The target is an archaeal transcriptional regulator of the ArsR family. Its site comprises the N-terminal segment, a nearby helix and loop, and one face of the C-terminal helix.

Target sequence: MLQKSLFLKAYGDSPILRVLDFLVTFQDYDYSMKDIAKNAKIGYTTLKLFWKNLVDRKMIKQTRVVGKAKMYKLNTDNPEIKEFIKLYWLVIDRETDRLLKKEKEVTVQH

Starting minibinder, 94 residues: QAEAMRERMEAFMAAMRELQREVEAAEESGDTGDLRRLSELIREATEEYFELIDEFEEKEEEYDEEEREDLEELAYKAEGALQRLLRAMQIAEQ

Modelled complex:
Amino acid sequence: MLQKSLFLKAYGDSPILRVLDFLVTFQDYDYSMKDIAKNAKIGYTTLKLFWKNLVDRKMIKQTRVVGKAKMYKLNTDNPEIKEFIKLYWLVIDRETDRLLKKEKEVTVQH
Amino acid sequence: QAEAMRERMEAFMAAMRELQREVEAAEESGDTGDLRRLSELIREATEEYFELIDEFEEKEEEYDEEEREDLEELAYKAEGALQRLLRAMQIAEQ
Repeated sequence: MLQKSLFLKAYGDSPILRVLDFLVTFQDYDYSMKDIAKNAKIGYTTLKLFWKNLVDRKMIKQTRVVGKAKMYKLNTDNPEIKEFIKLYWLVIDRETDRLLKKEKEVTVQH
Repeated sequence: QAEAMRERMEAFMAAMRELQREVEAAEESGDTGDLRRLSELIREATEEYFELIDEFEEKEEEYDEEEREDLEELAYKAEGALQRLLRAMQIAEQ
């Protein structure tokens, strides 16, 4: 994944936003904490600093255990998460349109 | 080298747009078997995206500044295309 995704480029690049960006993008899947840190490109120690707060606020939920690894995903039943997802997709869609519209305007204009 | 990466990114974007059209068609027809097949293809596509970006980042220093900026813009377009496909699938599975 790019160091700054479309969402991070628009909203700022922080460890917690990197985690949310990853989890919203792939909200149909669950991951271990190690996998989340790897895919969000943050240190596992850094993830541990705010993980408990995310779980306690019900932003993230445990789904299952695979071997010794606890698996987690975004808690889409949480109203706060539902609103964040709406904002997330709005930002992504607008940024994508801006890139495509800019290219199309250049092509039409001599 | 930059031309090969550009072609891969553009091919990926075209494939994502085609898959998005298939998801939307399967949703309209109510073809749950086709949606299940497409879900597996989309999972494979997300893995391909990560591999494509990892390769771009590994070779980034091999490109001149103009090439790197052009490829980075294409990478963002590829991200957008994949994310629109993922959203279409999430809506279809509701």

The site mixes nonpolar target residues (M1, L2, F26, W89, L100) with charged ones (D28, K41, D93, D97, E103), and the binder initially meets it through helices 2 and 3. All structures and binding effects here are computed and would need confirming by experiment.

## Variant 1

Changing I to E at position 53 and A to S at position 75 gives, by the model's reckoning, a weaker binder than the start. Originally, binder I53 (helix 2) touches target M1 and L2, and binder A75 (helix 3) also meets L2. Polar replacements may suit this greasy patch poorly, but the variant cannot be placed reliably. The starting design remains the current lead.

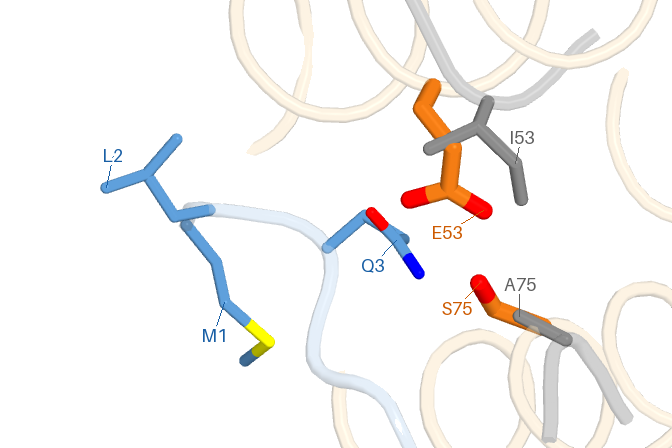
I to E at position 53 and A to S at position 75, with old side chains gray, new ones orange, and target M1, L2 and Q3 blue. Only one of the repeated predictions is pictured each time, with dashes for its possible hydrogen bonds; the description keeps to bonds found in a majority of the models.

## Variant 2

Consider F to P at position 50, in helix 2: predicted binding hardly changes. Proline gives up the ring's contacts with target M1 and F26, while binder E73 gains one with target L99, perhaps compensating. The substitution is not kept.

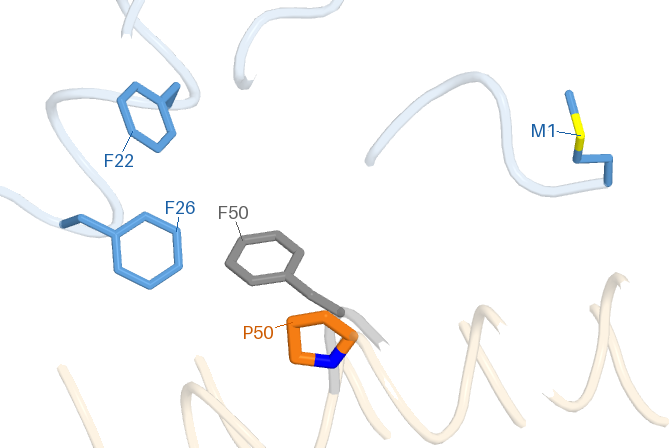
F to P at position 50, with target M1, F22 and F26.

## Variant 3

With Y to W at position 76 and L to I at position 86, both in helix 3, the modelled complex seems about as tightly bound. Tryptophan still meets target K4, S5, L6 and K9, but loses L2 and the hydrogen bond to the K4 backbone. Isoleucine sits more closely against target T25 and F26, possibly offsetting this. Neither is retained.

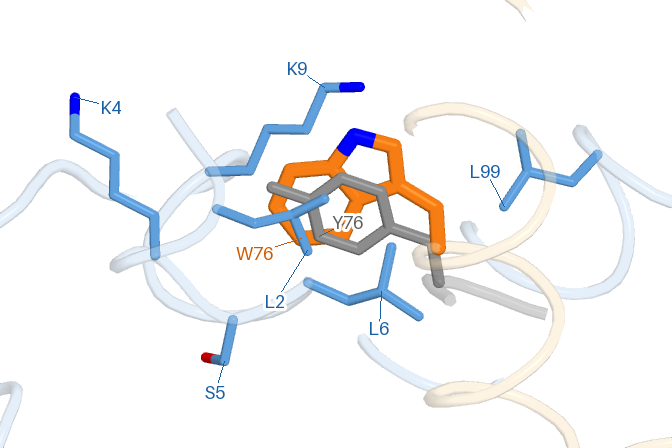
Y to W at position 76, with target L2, K4, S5, L6 and K9.

## Variant 4

When A to R at position 4 and L to F at position 82 are modelled, the complex is stabilized. Neither position (helices 1 and 3, respectively) steadily touches the target before or after. Binder E73 gains target L99, and binder R84 replaces Q83 against target W89, but these shifts offer no clear explanation. Both substitutions enter the current lead.

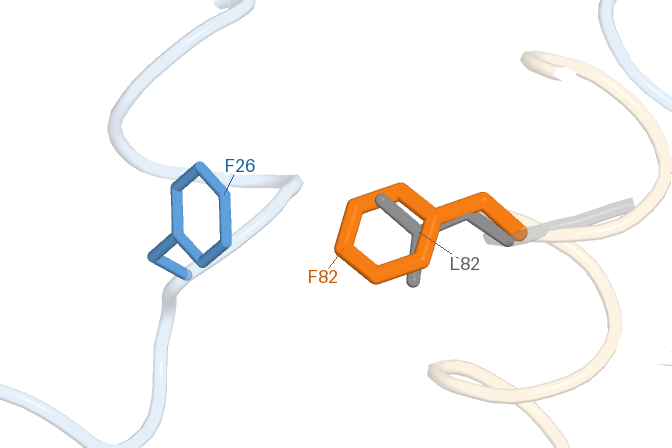
L to F at position 82, with target F26.

## Variant 5

Given E to R at position 72 and Y to I at position 76, affinity is expected to fall sharply. In the current lead's helix 3, E72 has no steady partner, while Y76 lies against target K4, S5, L6 and K9 and bonds to the K4 backbone. Beta-branched isoleucine may fit badly, or arginine may repel nearby target lysines; no reliable placement is available to tell. Both are discarded.

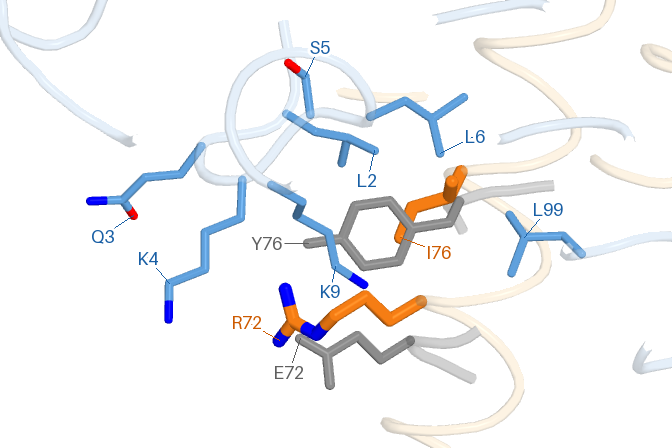
E to R at position 72 and Y to I at position 76, with target K4, S5, L6 and K9.

## Variant 6

Substituting K to H at position 77 and R to M at position 84, in helix 3, is predicted to weaken binding. Histidine replaces a salt bridge to target E103 with a hydrogen bond. Methionine touches target W89 and I92 but forfeits arginine's bridges to D93 and D97. Lost charge pairing may contribute, although binder R87 picks up D93. The current lead stands.

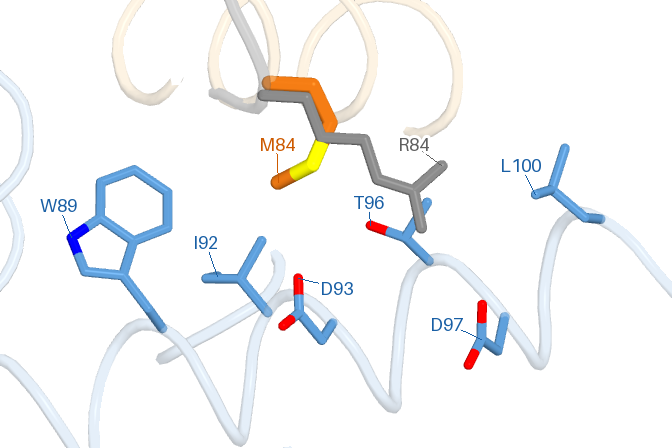
R to M at position 84, with target W89, I92, D93 and D97.

## Variant 7

Changing A to T at position 81 and Q to R at position 90, in helix 3, yields a stronger binder by the model's estimate. Threonine brushes target T96, where alanine had no steady contact. Arginine stays against target Q27, exchanging glutamine's hydrogen bond there for one to the T25 backbone and adding a salt bridge to D28. That pairing plausibly helps, though neither substitution is tested alone. Both carry forward.

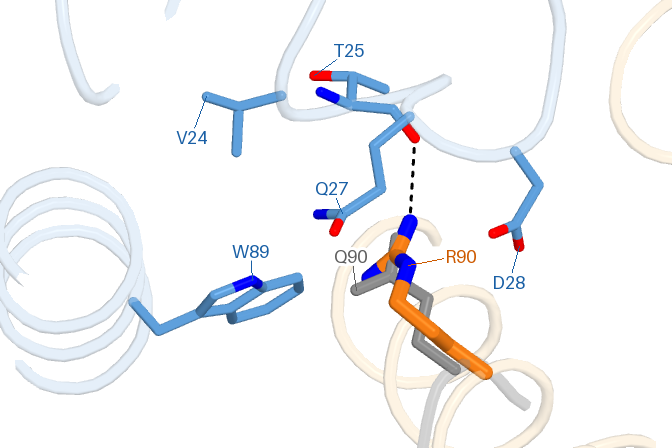
Q to R at position 90, with target T25, Q27 and D28.

## Variant 8

Next is I to V at position 42, in helix 2, which leaves computed binding about level. Neither side chain steadily reaches the target. Elsewhere, binder I53 regains target M1 and binder R90 loses its bridge to target D28. Isoleucine stays.

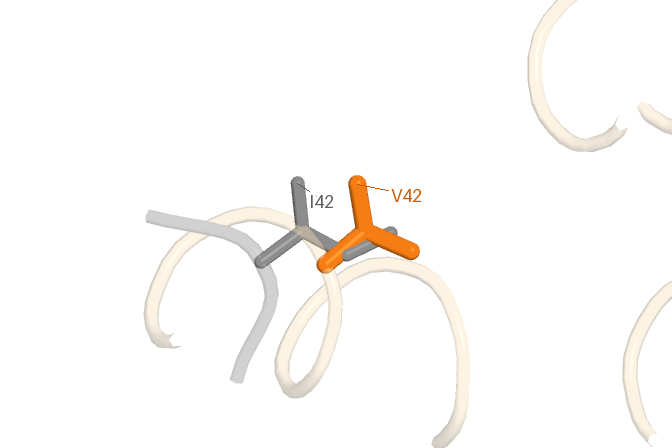
I to V at position 42, with no target residue near enough to draw.

## Variant 9

With E to W at position 79, in helix 3, the predicted complex seems similarly tight. Glutamate touches target S5 and L6 and bonds to the L6 backbone; tryptophan instead spreads over Q3, K4, S5 and F26. Helix 2 of the binder loses contacts with target L2 and F26, suggesting that the large ring merely redistributes packing. It is not adopted.

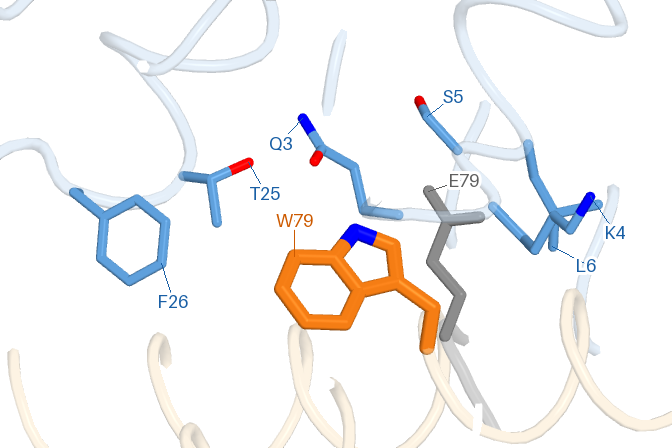
E to W at position 79, with target Q3, K4, S5, L6 and F26.

## Variant 10

When M to V at position 13 is modelled, the complex gains stability. In helix 1, methionine has no steady target contact, and valine only grazes target L100. Binder R90 adds contact with target D28, while binder T46 leaves target F26. These small changes do not clearly explain the gain. Valine joins the current lead.

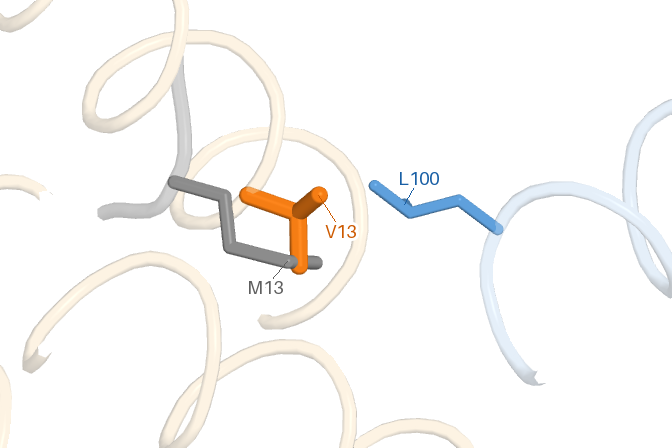
M to V at position 13, with target L100.

## Variant 11

Following E to R at position 10 and R to L at position 17, in helix 1, affinity is expected to increase. The first removes a negative charge near target E103 without forming a steady contact; the second lightens contact with target L100. Relief of repulsion is a plausible but unseparated contribution. Both are kept.

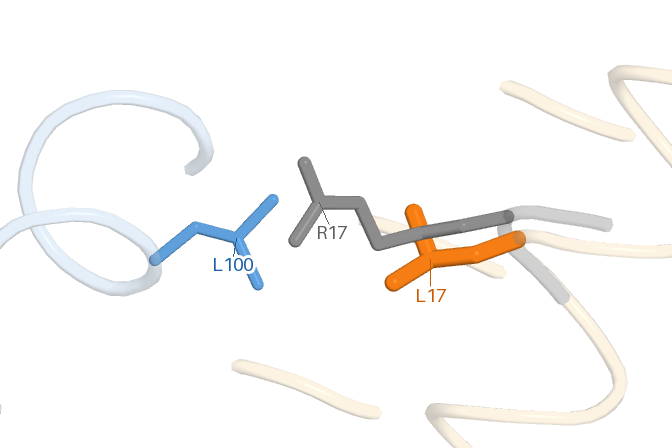
R to L at position 17, with target L100.

## Variant 12

Substituting Y to F at position 49, in helix 2, is predicted to leave binding essentially unchanged. Either ring rests against target M1, suggesting that the hydroxyl is dispensable. The current lead keeps tyrosine.

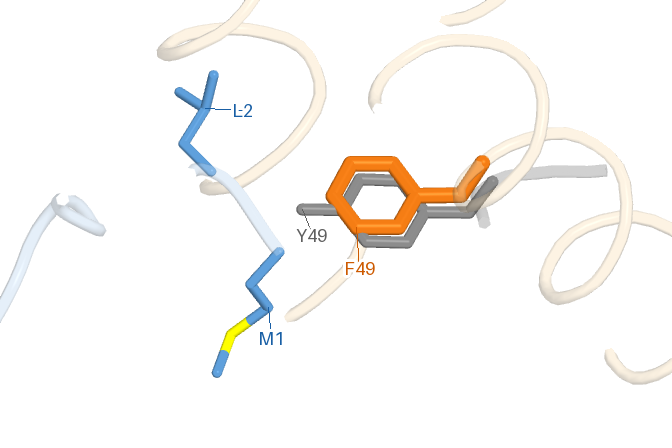
Y to F at position 49, with target M1 and L2.

## Variant 13

Changing R to Y at position 10 and R to G at position 87 makes a far weaker binder in the model. Tyrosine only skims target E103, where arginine had no steady partner. Glycine loses the salt bridge to target D93 and most contact with W89, and may also loosen binder helix 3. The effects are not separated, and both substitutions are dropped.

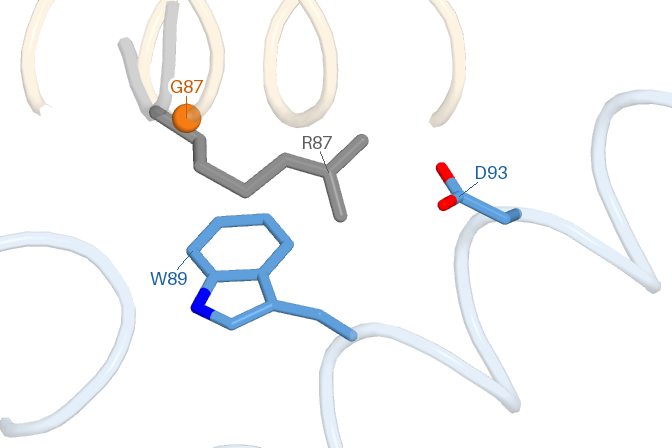
R to G at position 87, with target W89 and D93.

## Variant 14

Take F to L at position 50 and I to L at position 53: together they hurt predicted binding. The original helix 2 residues meet target F26 and L2, respectively, whereas neither leucine holds a steady contact. Since proline is tolerated at 50, the cause may lie at 53 or in the combination. The current lead is unchanged.

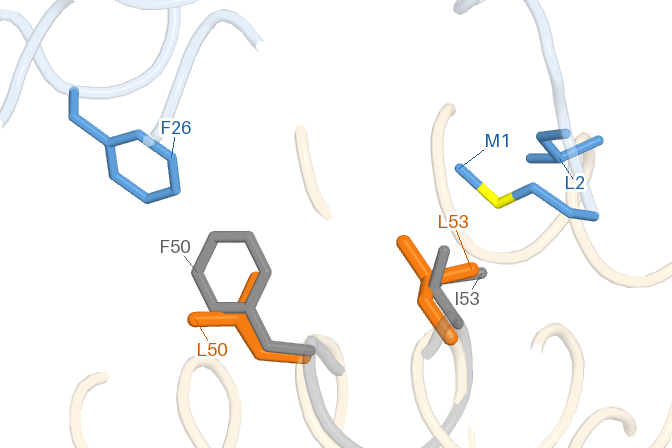
F to L at position 50 and I to L at position 53, with target M1, L2 and F26.

## Variant 15

With Y to L at position 76 and R to L at position 84, the computed complex appears about as firmly bound. Binder L76 preserves contact with target L2, S5, L6 and K9 without tyrosine's hydrogen bond. Binder L84 loses the bridges to target D93 and D97 but lies against I92, D93 and T96, so packing may stand in for charge pairing. Neither is carried forward.

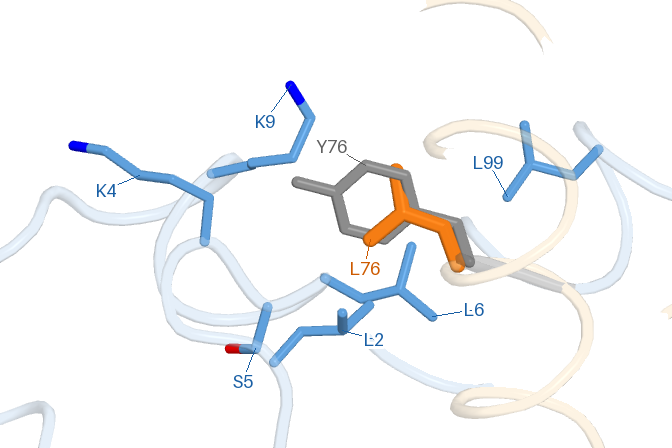
Y to L at position 76, with target L2, K4, S5, L6 and K9.

## Variant 16

When K to Y at position 77 and R to H at position 90 are modelled, stability is largely unaffected. Tyrosine loses the bridge to target E103 but extends to T96 and L100. Histidine hydrogen-bonds to target Q27 and D28, replacing arginine's T25 bond and D28 bridge. These exchanges may balance, and the current lead stands.

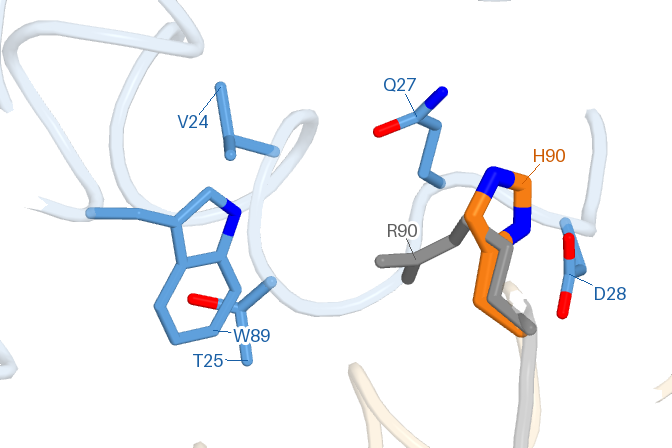
R to H at position 90, with target T25, Q27 and D28.

## The best design and its interface

Variant 11, which also carries the substitutions of variants 4, 7 and 10, is best overall and is predicted to bind far better than the start.

Final sequence: QAERMRERMRAFVAAMLELQREVEAAEESGDTGDLRRLSELIREATEEYFELIDEFEEKEEEYDEEEREDLEELAYKAEGTFQRLLRAMRIAEQ

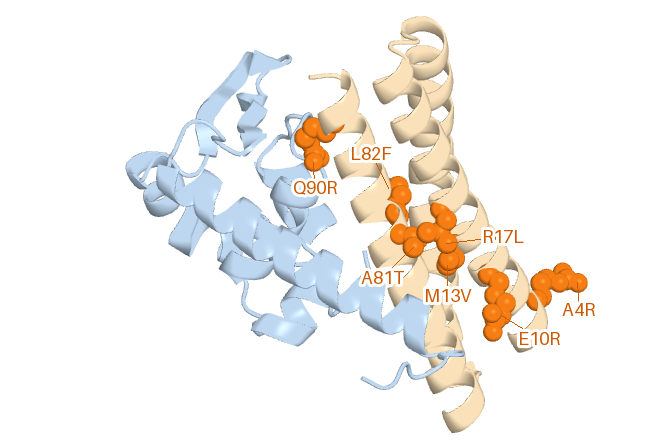
The final complex, with the target pale blue, the binder pale orange and side chains that differ from the start as orange spheres.

The predictions favor nonpolar cover for target M1, L2 and F26, supplied by binder Y49, F50, I53, F56, A75, F82 and L86. Helix 3 carries most of the interface: Y76 and E79 bond to the target's N-terminal backbone, and Q83 to target T25 and Y88. Binder K77, R84, R87 and R90 pair with the acidic target residues E103, D97, D93 and D28.

Alternatives that preserve contact appear acceptable in the combinations tried: W or L at 76, Y at 77, W at 79, L at 84 and H at 90. On helix 1, the favored set is R10, V13 and L17, which removes the acid near target E103.

The predictions disfavor polar residues at 53 and 75, leucines at 50 and 53, R72 with I76, H77 with M84, and Y10 with G87. Each warning rests on a pair of substitutions, but together they suggest keeping a close nonpolar fit around target L2 and a long, basic side chain against target W89 and D93.